Q: How can a small helical binder grip a surface where leucines, prolines and aromatic rings lie among charged side chains and exposed backbone? The target is FlgN protein from Kribbella.

Target sequence: MRYDEFRSAYDAVQQACLEARLDVDGLAAEVSRLALLADQVELRSEREEASTDLAALTDLLAMVRRTAPPPASPAYRQAFQEVSVLSAEAKVDEGSVTERLNRVQRAINRIRKIAERVDDPGERFTLLKMTEPLVVLADGLEHSRS

Starting 64-residue minibinder: MRRRKLSREEKRRIARNTIAQYPYADIEQIAEWQAAILAFASGEPPESKEENKELVKEVAREIF

This is the structural model for those sequences.
Amino acid sequence: MRYDEFRSAYDAVQQACLEARLDVDGLAAEVSRLALLADQVELRSEREEASTDLAALTDLLAMVRRTAPPPASPAYRQAFQEVSVLSAEAKVDEGSVTERLNRVQRAINRIRKIAERVDDPGERFTLLKMTEPLVVLADGLEHSRS
Amino acid sequence: MRRRKLSREEKRRIARNTIAQYPYADIEQIAEWQAAILAFASGEPPESKEENKELVKEVAREIF
Repeated sequence: MRYDEFRSAYDAVQQACLEARLDVDGLAAEVSRLALLADQVELRSEREEASTDLAALTDLLAMVRRTAPPPASPAYRQAFQEVSVLSAEAKVDEGSVTERLNRVQRAINRIRKIAERVDDPGERFTLLKMTEPLVVLADGLEHSRS
Repeated sequence: MRRRKLSREEKRRIARNTIAQYPYADIEQIAEWQAAILAFASGEPPESKEENKELVKEVAREIF
């Protein structure tokens, strides 16, 4: 195998980290896969370079393992994404005060229903906290109507 | 090799995504992990602990 093939796989992991697509288990799996690829690099100087690259990622994994609480459940991660979209849409400054208020109230109600689908109490509570900026917004809109 | 300084908005996105992955982590943990991700992925020197921590606090206030 050539170093370029290893480097391409390594760069993909760097990008996944920047996009926060890897939890602790995912990062550990990528380290293991990259270690196997690094061992397959034919030229010694290139293999040494691949090992150096991998060491940085291994250090990241070690740090994350020392300090990480359990990662979020898949259900929570999906719910967080859904709630983030609803929150952003609810904050759009378009329409009358009444129309905006109705949109924000509907978003709050939908977020609460999404949170109910998440079994872990702490994850559910965190999702419910995401309604707080919307509650503040709704309160401001109500006062504008009066 | 493509290394570039990350924009403030990109750093905010990393903070948001880290918060999403670790709902039980506090501000200090999230800031520490973001600094490690930045060092690994971008190669730029880490921001000061206070600057990174303040950015994480801003993102958390927007979410919560």

A: It has to cover the greasy patches without burying polar groups unpartnered. All structures and binding outcomes here are computational estimates, not measurements.

Q: Each trial makes swaps in the best binder so far, the incumbent. What does Q21->V + R61->F + F64->H do?

A: It is predicted to be damaging. Binder Q21 originally hydrogen-bonds to the backbone of target A20 and A72, while binder F64 lies against target T126, K129 and M130. The variant cannot be placed reliably, so its contacts are unknown.

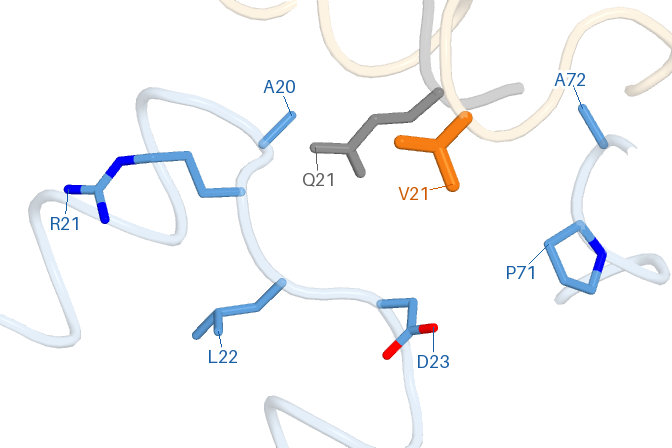
Q21->V near target A20, P71 and A72, with the old side chain gray, the new one orange and target residues blue. The close-ups each come from a single predicted structure, whose polar contacts are dashed; a bond that most other predictions lack is treated as absent in the text.

Q: And T18->L + Q29->A + A41->N?

A: These are predicted to be tolerated, with no real change, so the incumbent stays. Position 29 loses its hydrogen bond to target T67's backbone, while N41 gains one to target Q14's backbone, perhaps an even trade. Position 18 has no lasting contact either way.

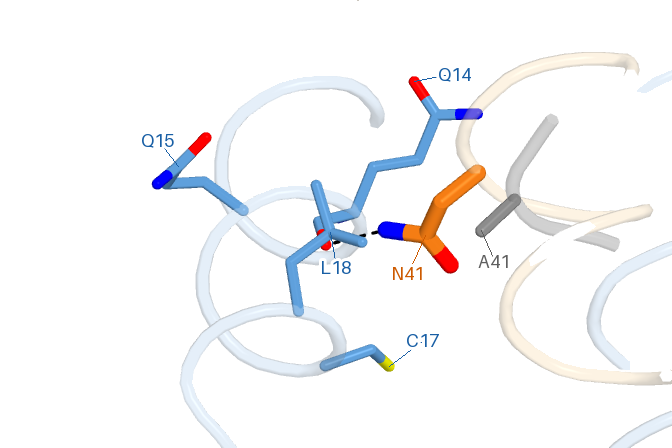
A41->N beside target Q14, Q15, C17 and L18.

Q: What about Y24->T alone?

A: A predicted loss. The tyrosine hydrogen-bonds to target D120 and the backbone of G122. Threonine is probably too short to replace those links, though the variant's placement is uncertain.

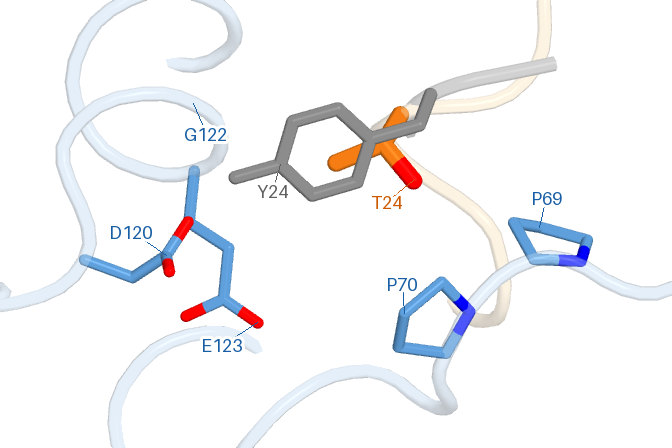
Y24->T near target P69, D120 and G122.

Q: How does Q21->P + A25->P + F40->Y fare?

A: The prediction is a loss. Binder F40 sits in a largely nonpolar pocket that includes target Y10, C17, L57 and L60. An added hydroxyl might go unpartnered there, and proline at 21 removes a backbone hydrogen-bond donor, but no dependable complex emerges to show either effect.

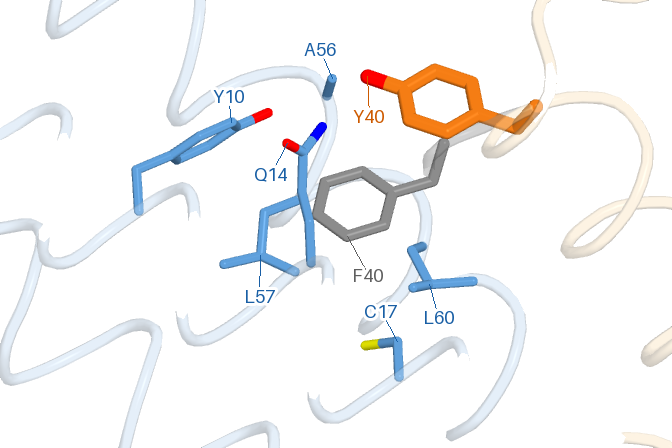
F40->Y among target Y10, C17, L57 and L60, with the variant laid onto the earlier design's pose.

Q: What comes of E32->F + A41->S + F64->I?

A: The set is predicted to be damaging. In the incumbent, E32 only grazes target M63 and T67, and A41 touches target L18. Isoleucine at 64 keeps a greasy side chain but gives up the flat ring. That may matter, although the new arrangement is unresolved.

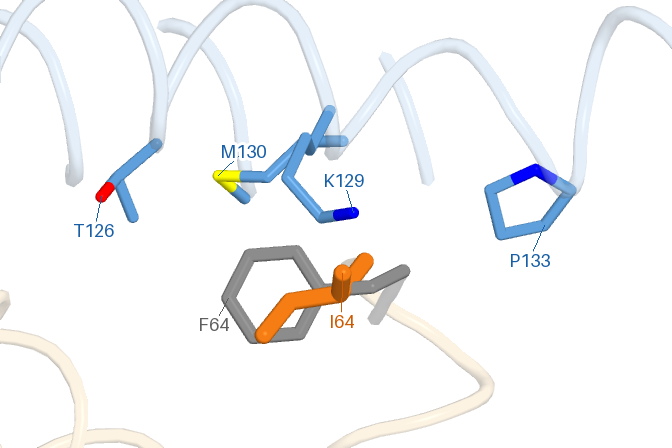
F64->I beside target T126, K129 and M130.

Q: And Q21->R + A36->P + F40->Y?

A: This is a predicted loss, without a trustworthy binding position. Binder A36 lies in the second helix, just brushing target L60 and M63. Proline could distort that helix, which also carries F40, but the other swaps may contribute.

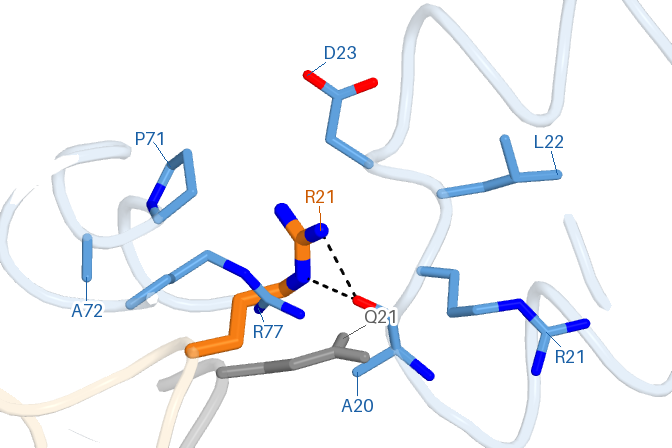
Q21->R near target A20, D23 and R77.

Q: What happens with Q21->Y + P23->G + A25->P?

A: A predicted gain makes this the incumbent. Y21 keeps the backbone bond to target A72 and spreads its ring against target A20, D23, P71 and R77. G23 gives up most of proline's contact, P25 makes none consistently, and binder Y24 loses its hydrogen bonds. The broader ring plausibly outweighs those losses, but it is not tested alone.

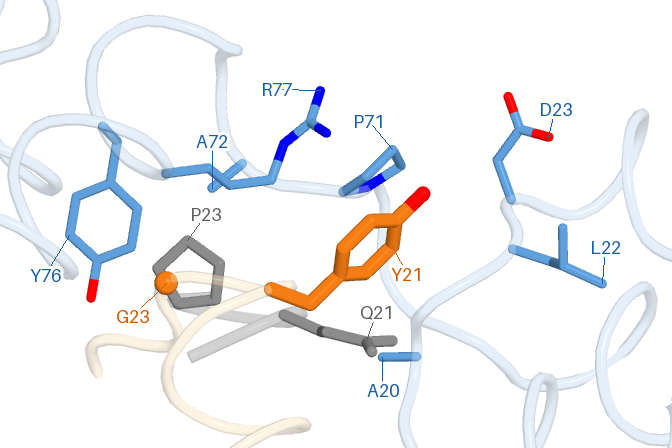
Q21->Y + P23->G near target A20, P71, Y76 and R77.

Q: How about I19->V + A20->P + F64->Y?

A: A large loss is predicted. Binder I19 and A20 both rest on target F80. Shortening one and putting a helix-breaking proline in the other could spoil that fit, while the hydroxyl at 64 might suit target M130 poorly. The model is too uncertain to decide.

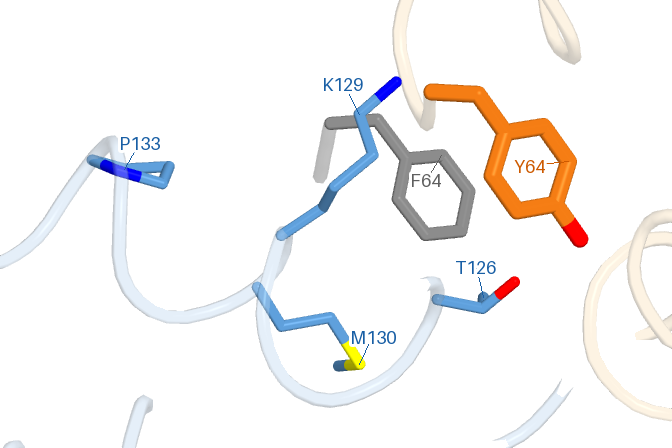
F64->Y beside target T126, K129 and M130.

Q: What does Y21->W + Y22->N + A41->L give?

A: It is predicted to be damaging. W21 still reaches target A20 and R77, and L41 adds contact with target Q14. However, binder Y22 covers target P69, P70 and P71, whereas asparagine meets only P69. Aromatic faces stack well on proline rings, so lost coverage is a plausible cause.

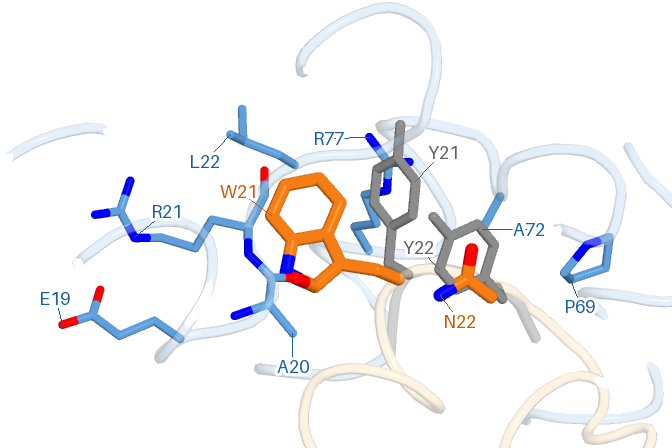
Y21->W + Y22->N near target A20, P69 and R77.

Q: And L6->E + Y22->I + A41->T?

A: The result is a predicted loss. I22 likewise reaches only target P69, suggesting that greasiness cannot replace the ring's breadth. T41 also trades target L18 for L60, while position 6 remains marginal.

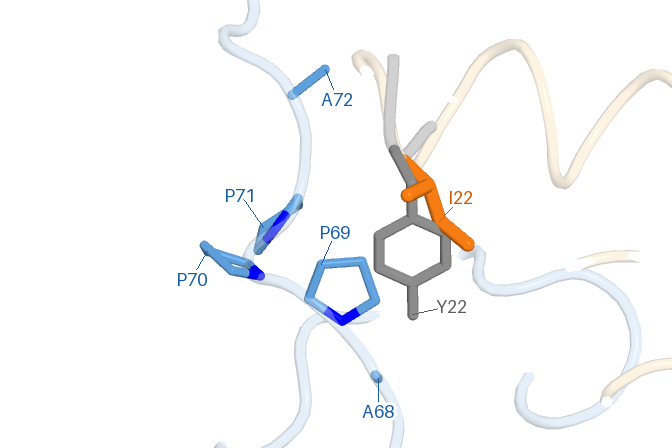
Y22->I beside target P69, P70 and P71.

Q: What about T18->K + A20->G + S48->A?

A: This is predicted to be strongly advantageous and becomes the incumbent. Unlike the idle threonine, K18 hydrogen-bonds to the backbone of target C17 and E19 and lies against target A20. Lysine's length and amino group suit exposed carbonyls. G20 loosens its contact with target F80, and A48 makes no lasting contact. Binder R16 and I19 gain hydrogen bonds to target S84 and Y76, respectively, so the benefit may be shared.

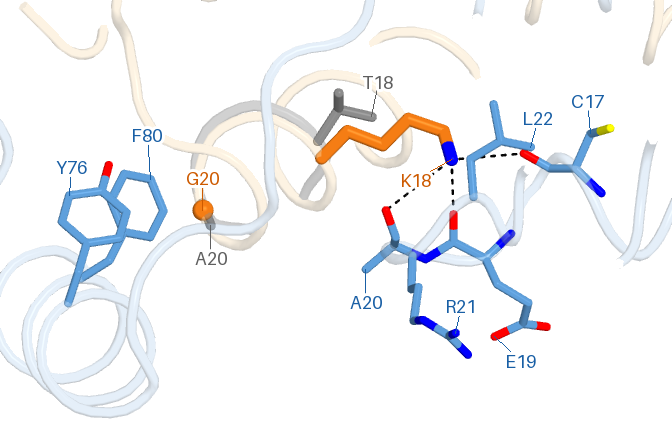
T18->K + A20->G near target C17, E19 and F80, with the old binder laid onto the new pose.

Q: What does F64->E do alone?

A: It brings a large predicted loss. Glutamate forms a salt bridge with target K129 but abandons T126 and M130, and binder K18 loses its bond to target C17. An exposed charge pair apparently cannot repay the nonpolar surface that phenylalanine covers.

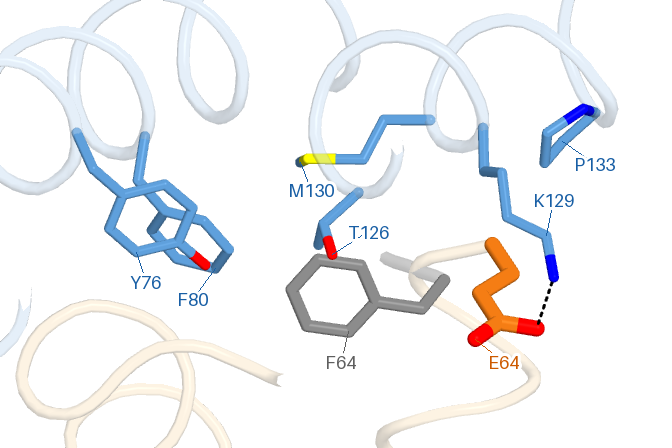
F64->E beside target T126, K129 and M130.

Q: And I14->W + Y21->K + G43->A?

A: They are predicted to be severely damaging. W14 adds a hydrogen bond to target L18's backbone, but K21 lets go of target A20, R21 and P71 and puts positive charge beside target R77. Binder R16, K18 and I19 also lose hydrogen bonds. Removing the ring may unsettle this whole stretch, though no swap is isolated.

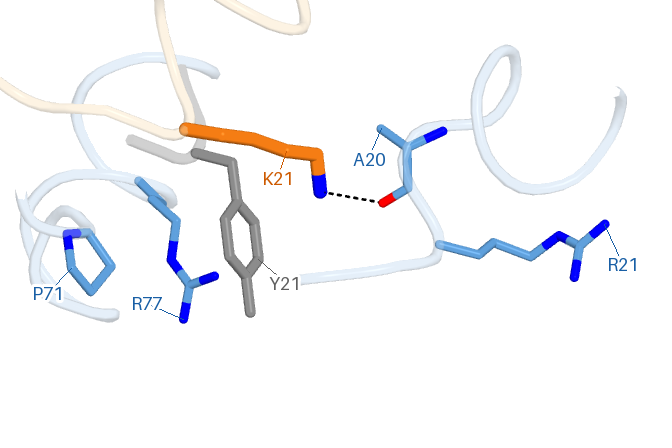
Y21->K near target A20, R21, P71 and R77.

Q: How does Y24->T fare on this incumbent?

A: Here it is predicted to be advantageous, and it is carried forward. Y24 now only skims target T126 and K129, having already lost its original hydrogen bonds. T24 touches target P69, binder G23 gains a backbone bond to target T126, and binder P25 settles against target F125 and T126. The swap that hurt earlier probably helps because the tyrosine now contributes little and a smaller residue lets the loop approach.

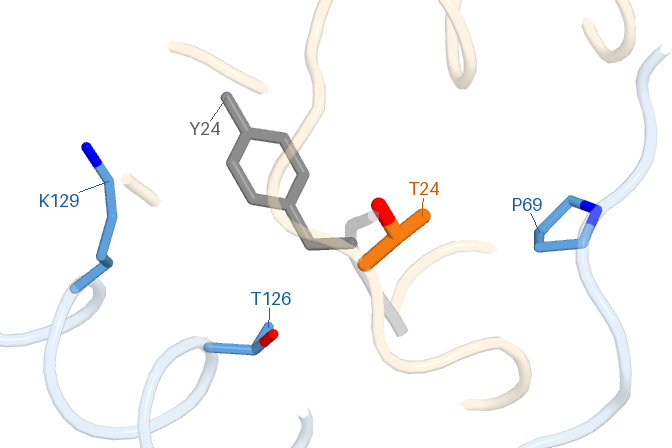
Y24->T near target P69, T126 and K129.

Q: What comes of M1->R + G23->S + K49->L?

A: The predicted loss is large. S23 meets target Y76 and E123, but glycine's backbone bond to target T126 disappears, as does binder P25's contact with target F125. The loop may need glycine's flexibility. Positions 1 and 49 hardly engage the target before or after.

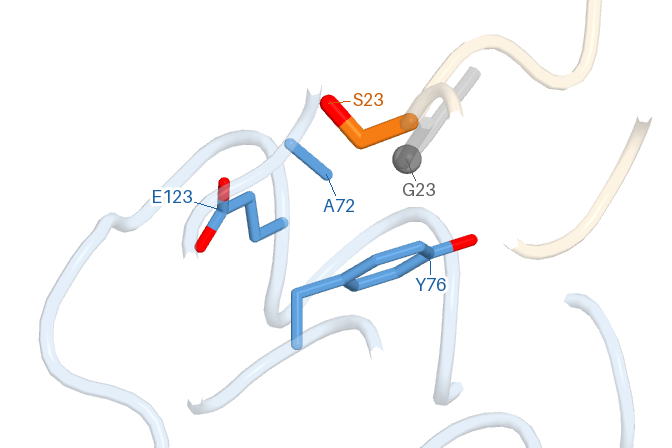
G23->S near target A72, Y76 and E123.

Q: And R16->F + T24->D + A36->G?

A: This set is predicted to be heavily damaging. F16 gains contact with target F80 and S84, and D24 leaves target P69 for T126 and a salt bridge with K129. Meanwhile, binder K18 loses its bonds to target C17 and E19. Those lost bonds, or a helix loosened by glycine at 36, could outweigh the additions.

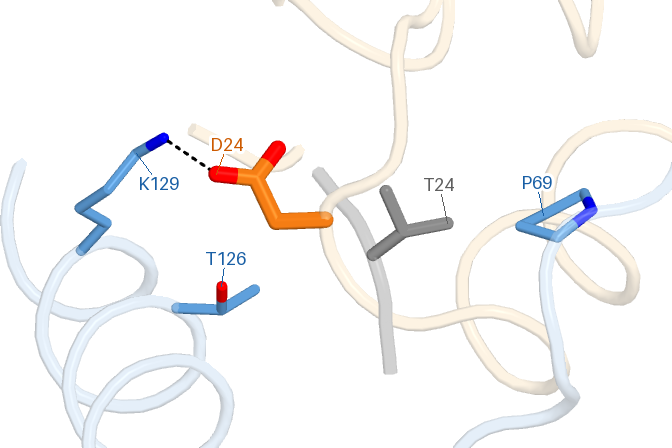
T24->D near target P69, T126 and K129.

Q: Which design comes out best overall?

A: The one carrying T18->K + A20->G + Q21->Y + P23->G + Y24->T + A25->P + S48->A. It shows a large predicted gain over the start, with a confidently modelled interface.

Its sequence: MRRRKLSREEKRRIARNKIGYYGTPDIEQIAEWQAAILAFASGEPPEAKEENKELVKEVAREIF

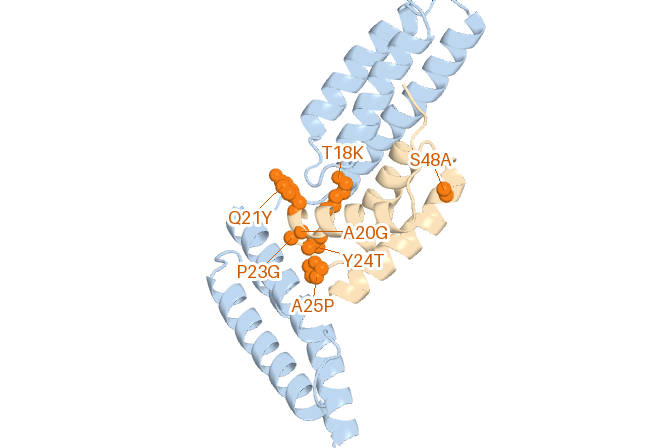
The whole final complex, with the target pale blue, the binder pale orange and side chains that differ from the start as orange spheres.

Q: What does this target want from a binder?

A: The predictions favor aromatic rings on its nonpolar patches: binder Y21 between target A20, P71 and R77, Y22 along the target's prolines, F40 in the pocket by target Y10 and L60, and F64 on target T126, K129 and M130. Binder W33 and I37 add cover around target L22, and I19 and I63 around target F80, although W33, I37 and I63 are never varied.

They also favor a long donor at binder position 18, reaching the backbone of target C17 and E19, and a compact G23, T24, P25 loop. Only positions 24 and 64 are tested singly, so the other preferences are less certain.

They disfavor smaller or charged replacements for the rings at 21, 22 and 64, prolines within the contacting helices, and giving up nonpolar contact for a salt bridge to target K129.